User: The target is a histidine kinase from Gammaproteobacteria, possibly just one domain: MSNMDYNELVLESMHELRYFNQRLKNLSEQLSIALHAQKIGEDKPINMKPSQADQVRVVAEGILNLSQLFTTRLDFIDVELNPDAIEHLATQQVNIYGKFYKARKMLNSLSREKKVKVHIEADNEVRRVMDAYSIIDILPYLLLDNAIKYSPERSDVYVEFTYYPNCTSIEISSSGPFVGSDEIKNLTKKHFRGRNALNLENCVGRGLGLYFVNYIAELHDITVKYESEKYTYEVDGIPYSNFKVELSVPWE

The starting nanobody is: QVQLVESGGGLVQPGGSLRLSCAASGFTFSRSIMAWFRQAPGKEREGVSWLGITGIRTTYVDSVKDRFTISRHNANNTVYLQMNMLKPEDTAIYYCAARRGNLLRRSESYYKYWGQGTQVTVSS

This is the structural model for those sequences.
């Protein structure tokens, strides 16, 4: 890896770590509010309704899962610096449908804040497993985080699983900033952001780019295709359309 | 230009040994999964052994397990197949194959680069 590639890796890794840390801070803040909603400033036991206790449990689970993604990201910095190191990392049999379900749970607070619903549907073979490195867990999280972050309020994100004899097709559909055909080929490049997505990010903050989606997909022989439908409509002056990400996961 | 050139085939008696070599050029060998496939007369080509990019991970089809050993020497861009305790059913054309990637994929459809093959004949 060249010196420029090394510096880029460090800077991008720092951005990703700050992003995960910000999400952890947000969840921790929600937890603190839920625990102190009625009793701030008092030295008394906290009494919670069942619904409040459930909220605390969901947020705590989110913190744990996000911390695990953070650790996984750290483990793979070494692989990015030294690709041969990947052969020392274990693989496991992974149900990627389950990982999308887990990612939706991790992003529940974001989806509720934006009033965006995430629907996960499958035709029948929800128990298919794939051989995968632990970094695979980040892939559904990145895809859903981007889909929710860029969707208009009160819109829907759809994840549809179709099980073919030679692959599992996973289609993520959402309403998002229009990406022209001239930009589609660049979506997985480092530091690239679509013109309309960049304008939106100035308002909603920077997230993880599609570059890392491509990195994780290539490690697992997953084909990723992006499509922004040509029919557009405007949301606050920004062109939007139906945006689709299609994953093709090998099945042998 | 990508090339995979097999060598080391020949005629051997049952119980004998052969060492196949495959010299690679024209692609990034150290980042490629290497494999051996074989095709017996009148049969479909089948996988024999698969080898990770550093040589640490190996997989074998059951019929050759404990008899064949796959290895690589990344400094020389060469992959080897040591075949011991050869049987008449091992008679086939042996092909070296390569793909970019990290996971061992067994199906030949994942392998982009192929050699021309070397004949191995096990006969008394």
């Amino acid at each position: 890896m060249s010196n420029m590639d090394y510096n880029e890796l460090v800077l991008e890794s720092m951005h990703e770590l700050r992003y995960f840390n910000q999400r952890l801070k947000n969840l921790s803040e929600q937890l603190s509010i839920a625990l102190h909603a009625q009793k701030i400033g008092e030295d008394k036991p906290i009494n919670m309704k069942p619904s409040q206790a459930d909220q605390v449990r969901v947020v705590a689970e989110g913190i744990l899962n996000l911390s695990q993604l953070f650790t996984t990201r750290l483990d793979f910095i070494d692989v990015e610096l030294n690709p041969d190191a990947i052969e020392h990392l274990a693989t496991q049999q992974v149900n990627i449908y389950g990982k999308f379900y887990k990612a939706r749970k991790m992003l529940n607070s974001l989806s509720r804040e934006k009033k965006v619903k995430v629907h996960i549907e499958a035709d029948n073979e929800v128990r298919r497993v794939m051989d995968a490195y632990s970094i695979i867990d980040i892939l559904p999280y990145l895809l859903l985080d981007n889909a929710i972050k860029y969707s208009p309020e009160r819109s829907d994100v759809y994840v549809e699983f179709t099980y073919y004899p030679n692959c599992t097709s996973i289609e993520i559909s959402s309403s998002g900033p229009f990406v022209g055909s001239d930009e589609i080929k660049n979506l997985t490049k480092k530091h690239f952001r679509g013109r309309n997505a960049l304008n939106l990010e100035n308002c909603v903050g920077r997230g993880l780019g599609l570059y890392f989606v491509n990195y994780i997909a290539e490690l697992h022989d997953i084909t990723v295709k992006y499509e922004s439908e040509k029919y557009t409509y405007e949301v606050d002056g920004i062109p939007y359309s139906n945006f689709k990400v299609e994953l093709s996961v090998p099945w042998e | 230009q990508v090339q995979l050139v097999e060598s080391g085939g020949g005629l051997v008696q049952p119980g004998g040994s052969l060492r196949l070599s495959c010299a690679a050029s024209g692609f990034t060998f150290s980042r490629s999964i290497m494999a051996w496939f074989r095709q017996a007369p009148g049969k479909e080509r089948e996988g024999v052994s698969w080898l990770g990019i550093t040589g640490i991970r190996t997989t074998y089809v059951d019929s050759v397990k404990d008899r064949f050993t796959i290895s690589r020497h990344n400094a020389n861009n060469t992959v080897y197949l040591q075949m011991n305790m050869l049987k008449p059913e091992d008679t086939a054309i042996y092909y070296c194959a390569a793909r970019r990637g990290n996971l061992l994929r067994r199906s030949e459809s994942y392998y982009k680069y192929w050699g021309q093959g070397t004949q191995v004949t096990v006969s008394s």

How does it sit?

Model: All structures and binding effects here are computed, not measured. Numbering runs sequentially along each chain, without an antibody scheme. In the binder's CDR2, Ile53 and Thr54 meet the target's helical Glu87. In CDR3, Leu103 rests against target Tyr133 and His220, Arg99 and Arg105 form salt bridges with Asp221, and Tyr110 lies against Pro250 and Glu252.

User: Binder Thr54 touches target Asp84 and Glu87, Arg57 hydrogen-bonds to Leu89's backbone, and Leu103 contacts Tyr133 and His220. Is Thr54Lys/Arg57Met/Leu103Asn predicted to bind more strongly than this baseline?

Model: No, it is predicted to bind far more weakly, with no reliable pose. Losing leucine's nonpolar surface or the CDR2 hydrogen bonds may contribute, but the mutations can't be separated.

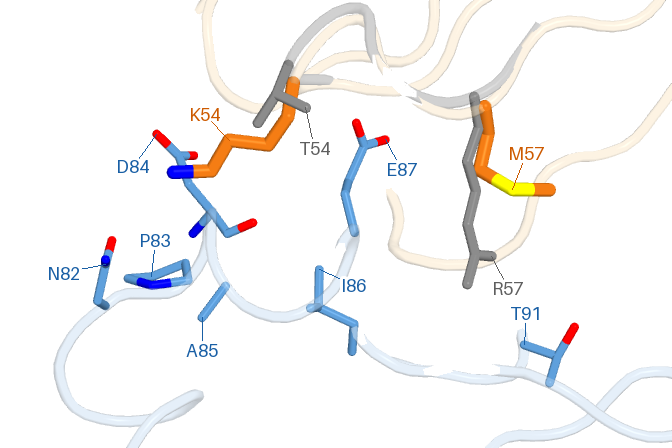
Arg57Met and Thr54Lys overlaid on the earlier pose near target Asp84 and Glu87, with old side chains gray, new ones orange and target residues blue. Here and below, any dashes link polar atoms that lie close in one sampled model; the discussion ignores those that don't recur across predictions.

User: Gly52 in CDR2 grazes target Glu87, and Asn102 in CDR3 brushes Ile86, Tyr133, Glu218 and Leu219. Is Gly52Asn/Asn102His likely to reinforce the interaction?

Model: No, it is likely badly undermined, and no dependable pose emerges. Such light contacts don't explain why.

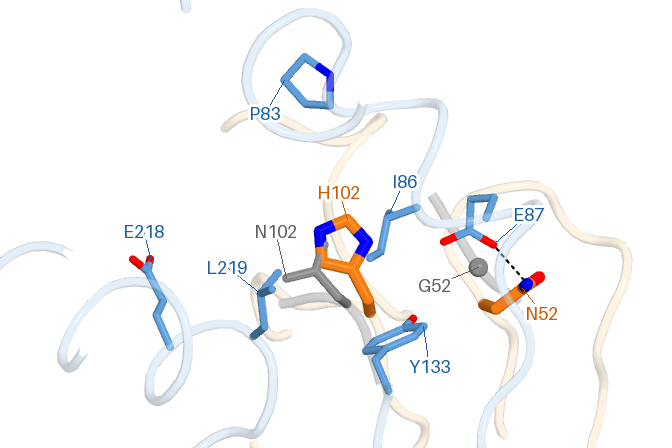
Asn102His and Gly52Asn near target Ile86, Glu87, Tyr133 and Leu219.

User: Tyr110 covers target Pro250 and Glu252. Is Tyr110Asp expected to bind less well than the baseline?

Model: Yes, it is predicted to bind much less well, without a credible pose. Aspartate probably fails to cover the proline, and brings negative charge near a glutamate.

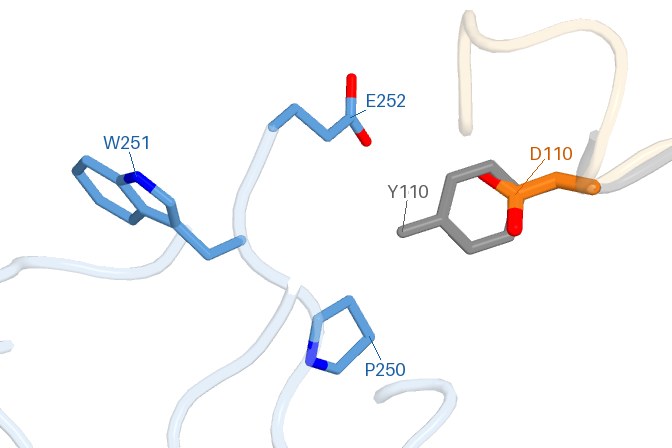
Tyr110Asp overlaid on the earlier pose beside target Pro250 and Glu252.

User: Gly55 in CDR2 only skims target Glu87. Which way does predicted binding move with Gly55Asp?

Model: It stays about flat. Asp55 makes no lasting contact, which may be why its charge is tolerated. Binder Ile53 loses its backbone hydrogen bond to Glu87, while Asn102 settles against Ile86.

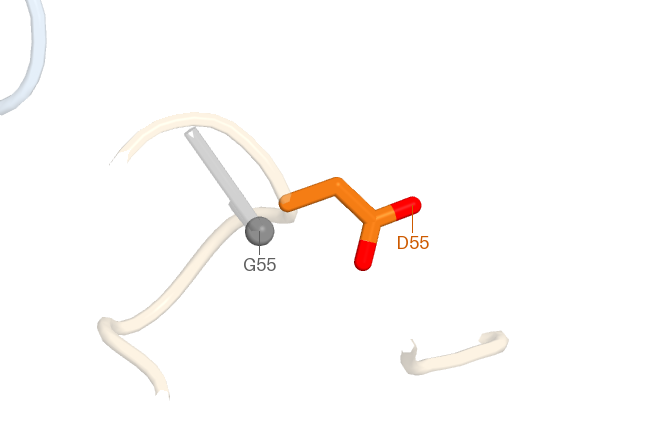
Gly55Asp, with no target residue close enough to draw.

User: Arg105 forms salt bridges with target Asp221 and Glu252, while Gly52 grazes Glu87 and CDR3's Ser107 grazes Glu252. Is Gly52Asn/Arg105Asp/Ser107Arg a stronger binder in the predictions?

Model: No, it is modelled as far weaker, and it finds no convincing placement. Reversing the charge at 105 plausibly turns attraction into repulsion, though the other mutations may share responsibility.

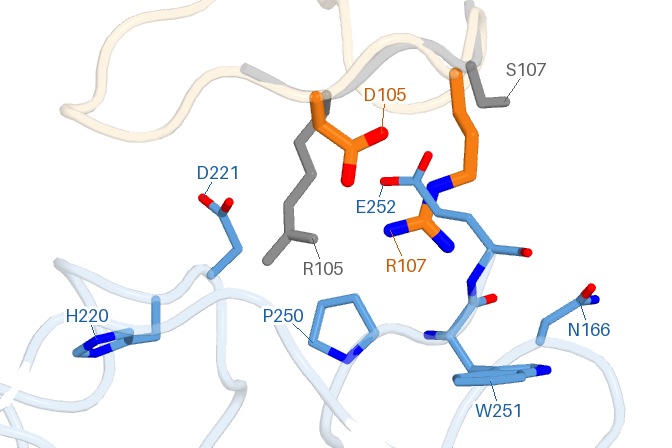
Arg105Asp and Ser107Arg overlaid on the earlier pose near target Asp221 and Glu252.

User: Back at the lightly touching Gly52 and Asn102, is Gly52Ile/Asn102Arg likely to strengthen the interaction?

Model: No, it is likely severely weakened, with no trustworthy pose. The loop may need glycine's small size or flexibility, but Arg102 confounds that inference.

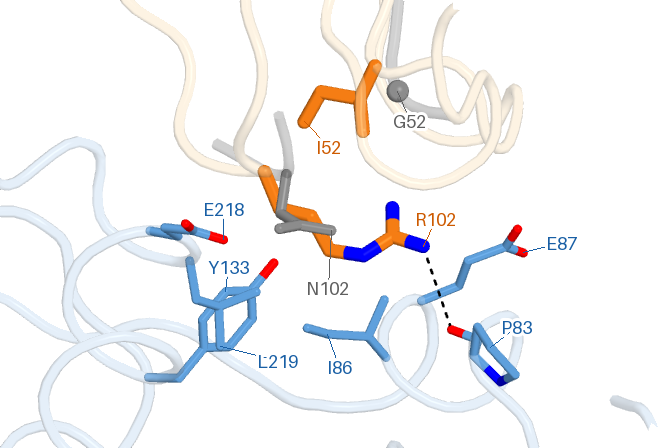
Asn102Arg and Gly52Ile near target Ile86, Glu87, Tyr133 and Leu219.

User: Thr54 leans on target Asp84 and Glu87, hydrogen-bonding to Glu87 through both backbone and side chain. Would one expect Thr54Ile to bind less well?

Model: No, better binding is expected, and this becomes the baseline. Ile54 gives up the hydroxyl's bond, keeps the backbone one and also reaches His88. Binder Ile56 and Arg57 gain backbone hydrogen bonds to Glu87. The larger branched side chain seems to seat CDR2 better on the helix.

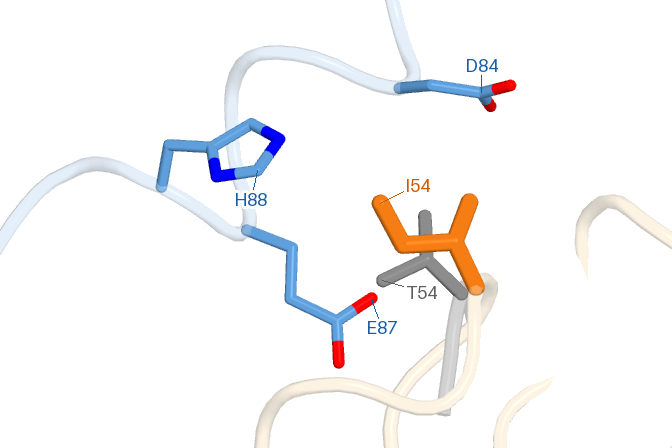
Thr54Ile against target Asp84, Glu87 and His88.

User: Asn102 now touches target Leu219 and makes a backbone hydrogen bond to Tyr133, and Ser107 just reaches Glu252. Where does Asn102Tyr/Ser107Thr take predicted binding?

Model: Upward, so both mutations carry forward. Tyr102 keeps the backbone bond and spreads over Ile86, Glu218 and Leu219, a partly nonpolar patch that should suit a ring. Thr107 hydrogen-bonds to Glu252, as does Arg106's backbone. Either mutation could account for the gain.

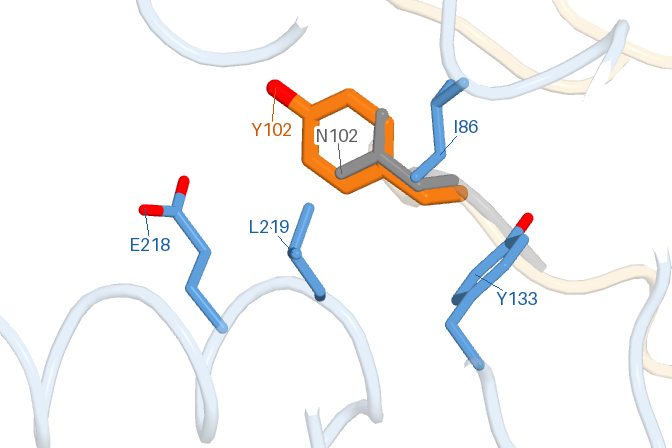
Asn102Tyr among target Ile86, Tyr133, Glu218 and Leu219.

User: Ile53 and Ile54 both press on target Glu87 and bond to it through their backbones, and Ile54 touches Asp84. Is Ile53Pro/Ile54Thr predicted to beat the baseline?

Model: No, it is predicted to be much weaker. Thr54 bonds to Glu87, but the backbone bonds from positions 53, 55 and 56 vanish. Proline has no amide hydrogen to donate and may distort the loop, while Thr54 also undoes an earlier gain.

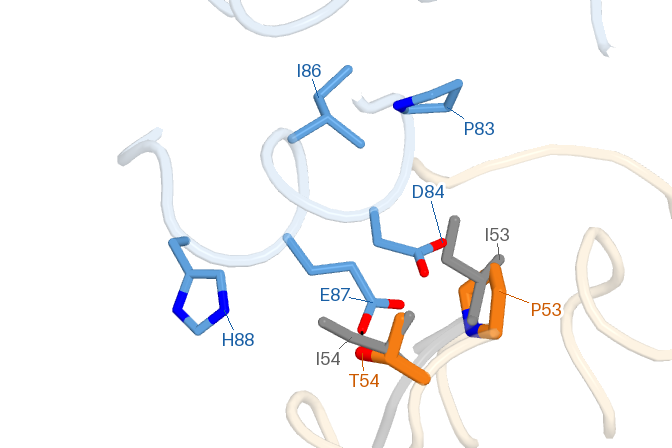
Ile54Thr and Ile53Pro beside target Asp84, Glu87 and His88.

User: Tyr110 still lies on target Pro250 and Glu252. Is Tyr110Trp likely to reinforce the interaction?

Model: No, it is likely left about as is, so the baseline stands. Trp110 adds contact with Asp221 and a hydrogen bond to Glu252. However, binder Arg105 leaves Pro250, and Arg106 and Thr107 lose backbone bonds to Glu252, perhaps cancelling the benefit.

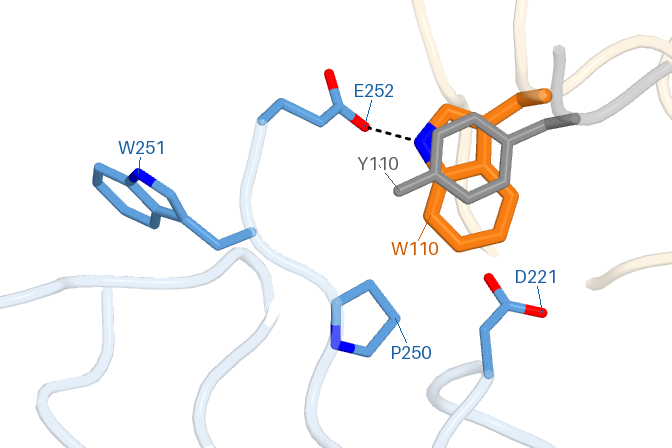
Tyr110Trp beside target Asp221, Pro250 and Glu252.

User: In CDR3, Arg100 has no lasting contact, Leu104 grazes target Glu252, and Tyr110 covers Pro250 and Glu252. Is Arg100Ala/Leu104Tyr/Tyr110Thr expected to bind less well?

Model: Yes, its predicted binding is far weaker, with no reliable pose. That fits a need for a ring at 110, though this variant doesn't isolate it.

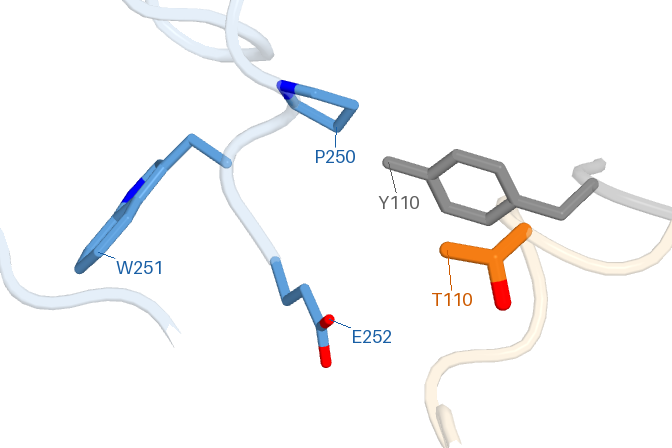
Tyr110Thr near target Pro250, Trp251 and Glu252.

User: Gly55's backbone now bonds to target Glu87, Thr107 bonds to Glu252, and Tyr110 rests on Pro250 and Glu252. Which direction does predicted binding move with Gly55Asp/Thr107Ser/Tyr110Trp?

Model: Upward, making this the baseline. Asp55 has no steady partner and Ser107 only brushes Glu252, but Trp110 spans Asp221, Pro250 and Glu252, hydrogen-bonding to the last. Binder Arg57 gains a salt bridge to Glu87, as Ile54 and Ile56 lose backbone bonds there. Gly55Asp and Tyr110Trp each look neutral alone, so the benefit may depend on the combination.

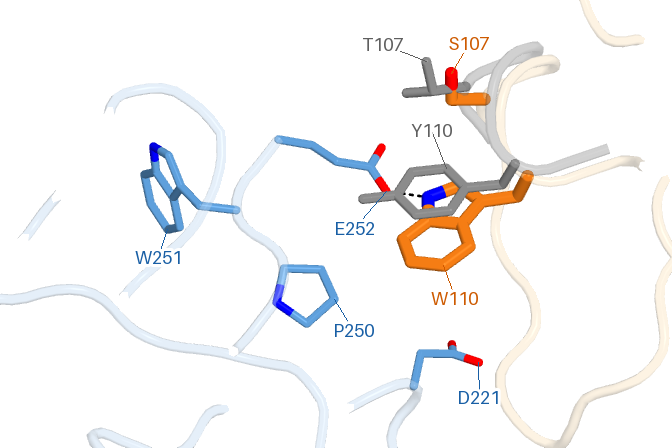
Tyr110Trp and Thr107Ser near target Asp221, Pro250 and Glu252.

User: Ile53 nestles against target Glu87 and keeps its backbone bond. Is Ile53Ser a stronger predicted binder?

Model: No, it is computed to be far weaker. Ser53 has no lasting contact, and binder Ile56 and Arg57 stop packing against Glu87. Isoleucine's bulk probably helps hold the loop on the helix.

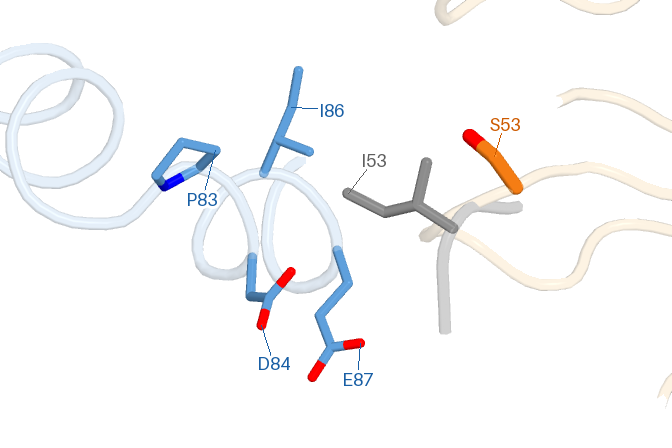
Ile53Ser near target Pro83, Asp84, Ile86 and Glu87.

User: Besides Ile53 on target Glu87, Arg105 pairs with Asp221 and bonds to His220's backbone. Is Ile53Ser/Arg105Gly likely to reinforce the interaction?

Model: No, it is likely greatly undermined. The pose changes, leaving Ser53 without steady contact and Gly105 grazing Glu229 and Asn242. Losing the salt bridge may release CDR3, but Ile53Ser alone already causes a large drop.

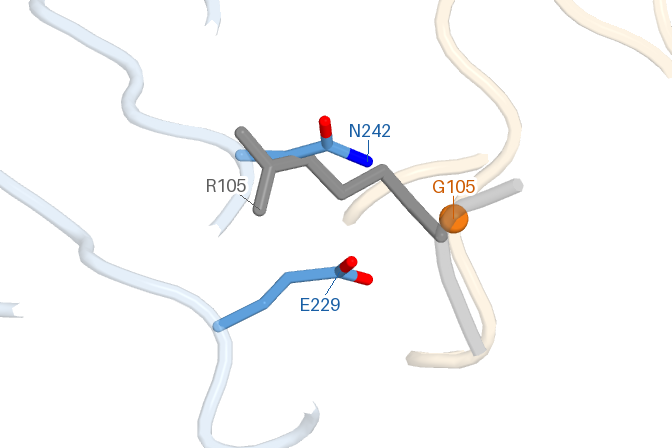
Arg105Gly near target Glu229 and Asn242, with the old binder overlaid on the new pose.

User: Gly52 skims target Glu87, and Leu103 sits on Tyr133 and His220. Would one expect Gly52Asn/Leu103Phe to bind less well?

Model: Yes, its predicted binding is weaker. Phe103 additionally reaches Thr91, Asp131 and Ala132, but Asn52 has no stable contact, binder Ile53 leaves Glu87 and Ile54 leaves Asp84. Disruption of CDR2 may outweigh the broader CDR3 contact.

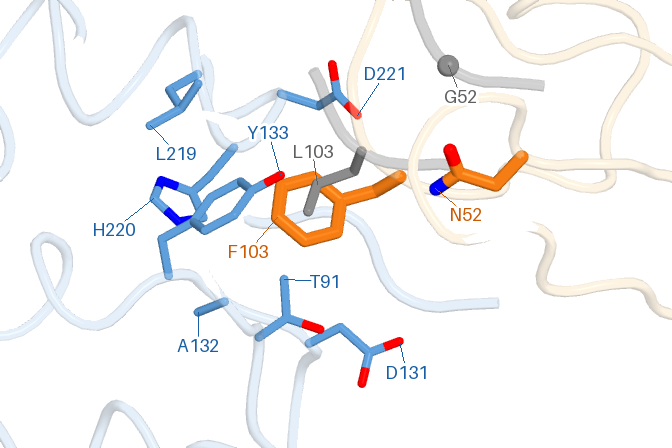
Leu103Phe and Gly52Asn, with target Thr91, Asp131, Tyr133 and His220.

User: With Gly52 and Ile53 at target Glu87, and Leu103 on Tyr133 and His220, which way does Gly52Asn/Ile53Lys/Leu103Phe move predicted binding?

Model: Downward. Phe103 makes the same broad contacts, but neither Asn52 nor Lys53 engages the target, and binder Ile56 leaves Glu87 and His88. An acidic surface nearby apparently doesn't guarantee lysine a salt bridge.

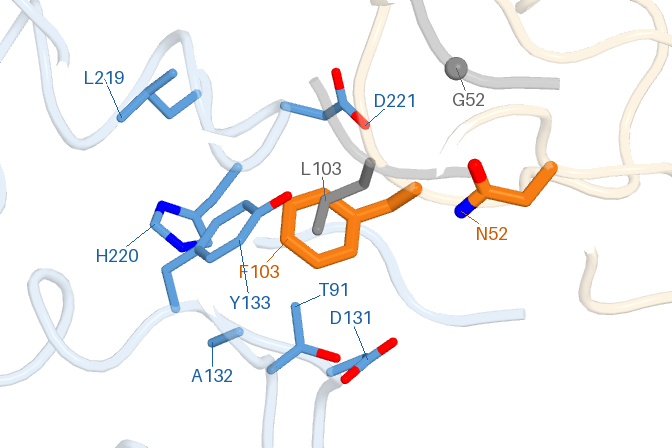
Leu103Phe and Gly52Asn, with target Ala132, Tyr133, His220 and Asp221.

User: Which design is best overall, and what does this target want?

Model: The best is Thr54Ile/Gly55Asp/Asn102Tyr/Tyr110Trp, with a confidently modelled interface and far better predicted binding than the start: QVQLVESGGGLVQPGGSLRLSCAASGFTFSRSIMAWFRQAPGKEREGVSWLGIIDIRTTYVDSVKDRFTISRHNANNTVYLQMNMLKPEDTAIYYCAARRGYLLRRSESWYKYWGQGTQVTVSS

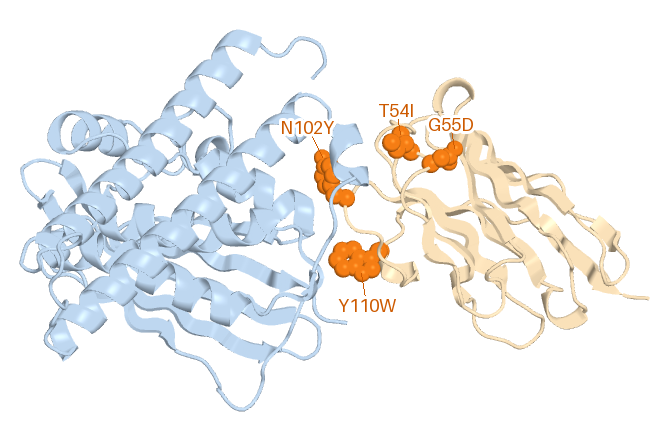
The final complex, with the target pale blue, the binder pale orange and side chains differing from the start as orange spheres.

At the target's Asp84–His88 stretch, the predictions favor branched nonpolar binder residues at 53, 54 and 56, with Ile53's backbone and Arg57 engaging Glu87. In CDR3, the favored design has tyrosine at 102 against Glu218 and Leu219, leucine at 103 against Tyr133 and His220, arginines at 99 and 105 for Asp221, and a large aromatic at 110 over Pro250 and Glu252.

The predictions most clearly disfavor serine at 53 and aspartate at 110. Replacing Gly52 or Arg105 also always fares worse, though only alongside other mutations. Extra contacts in one loop appear to help only while the other stays seated.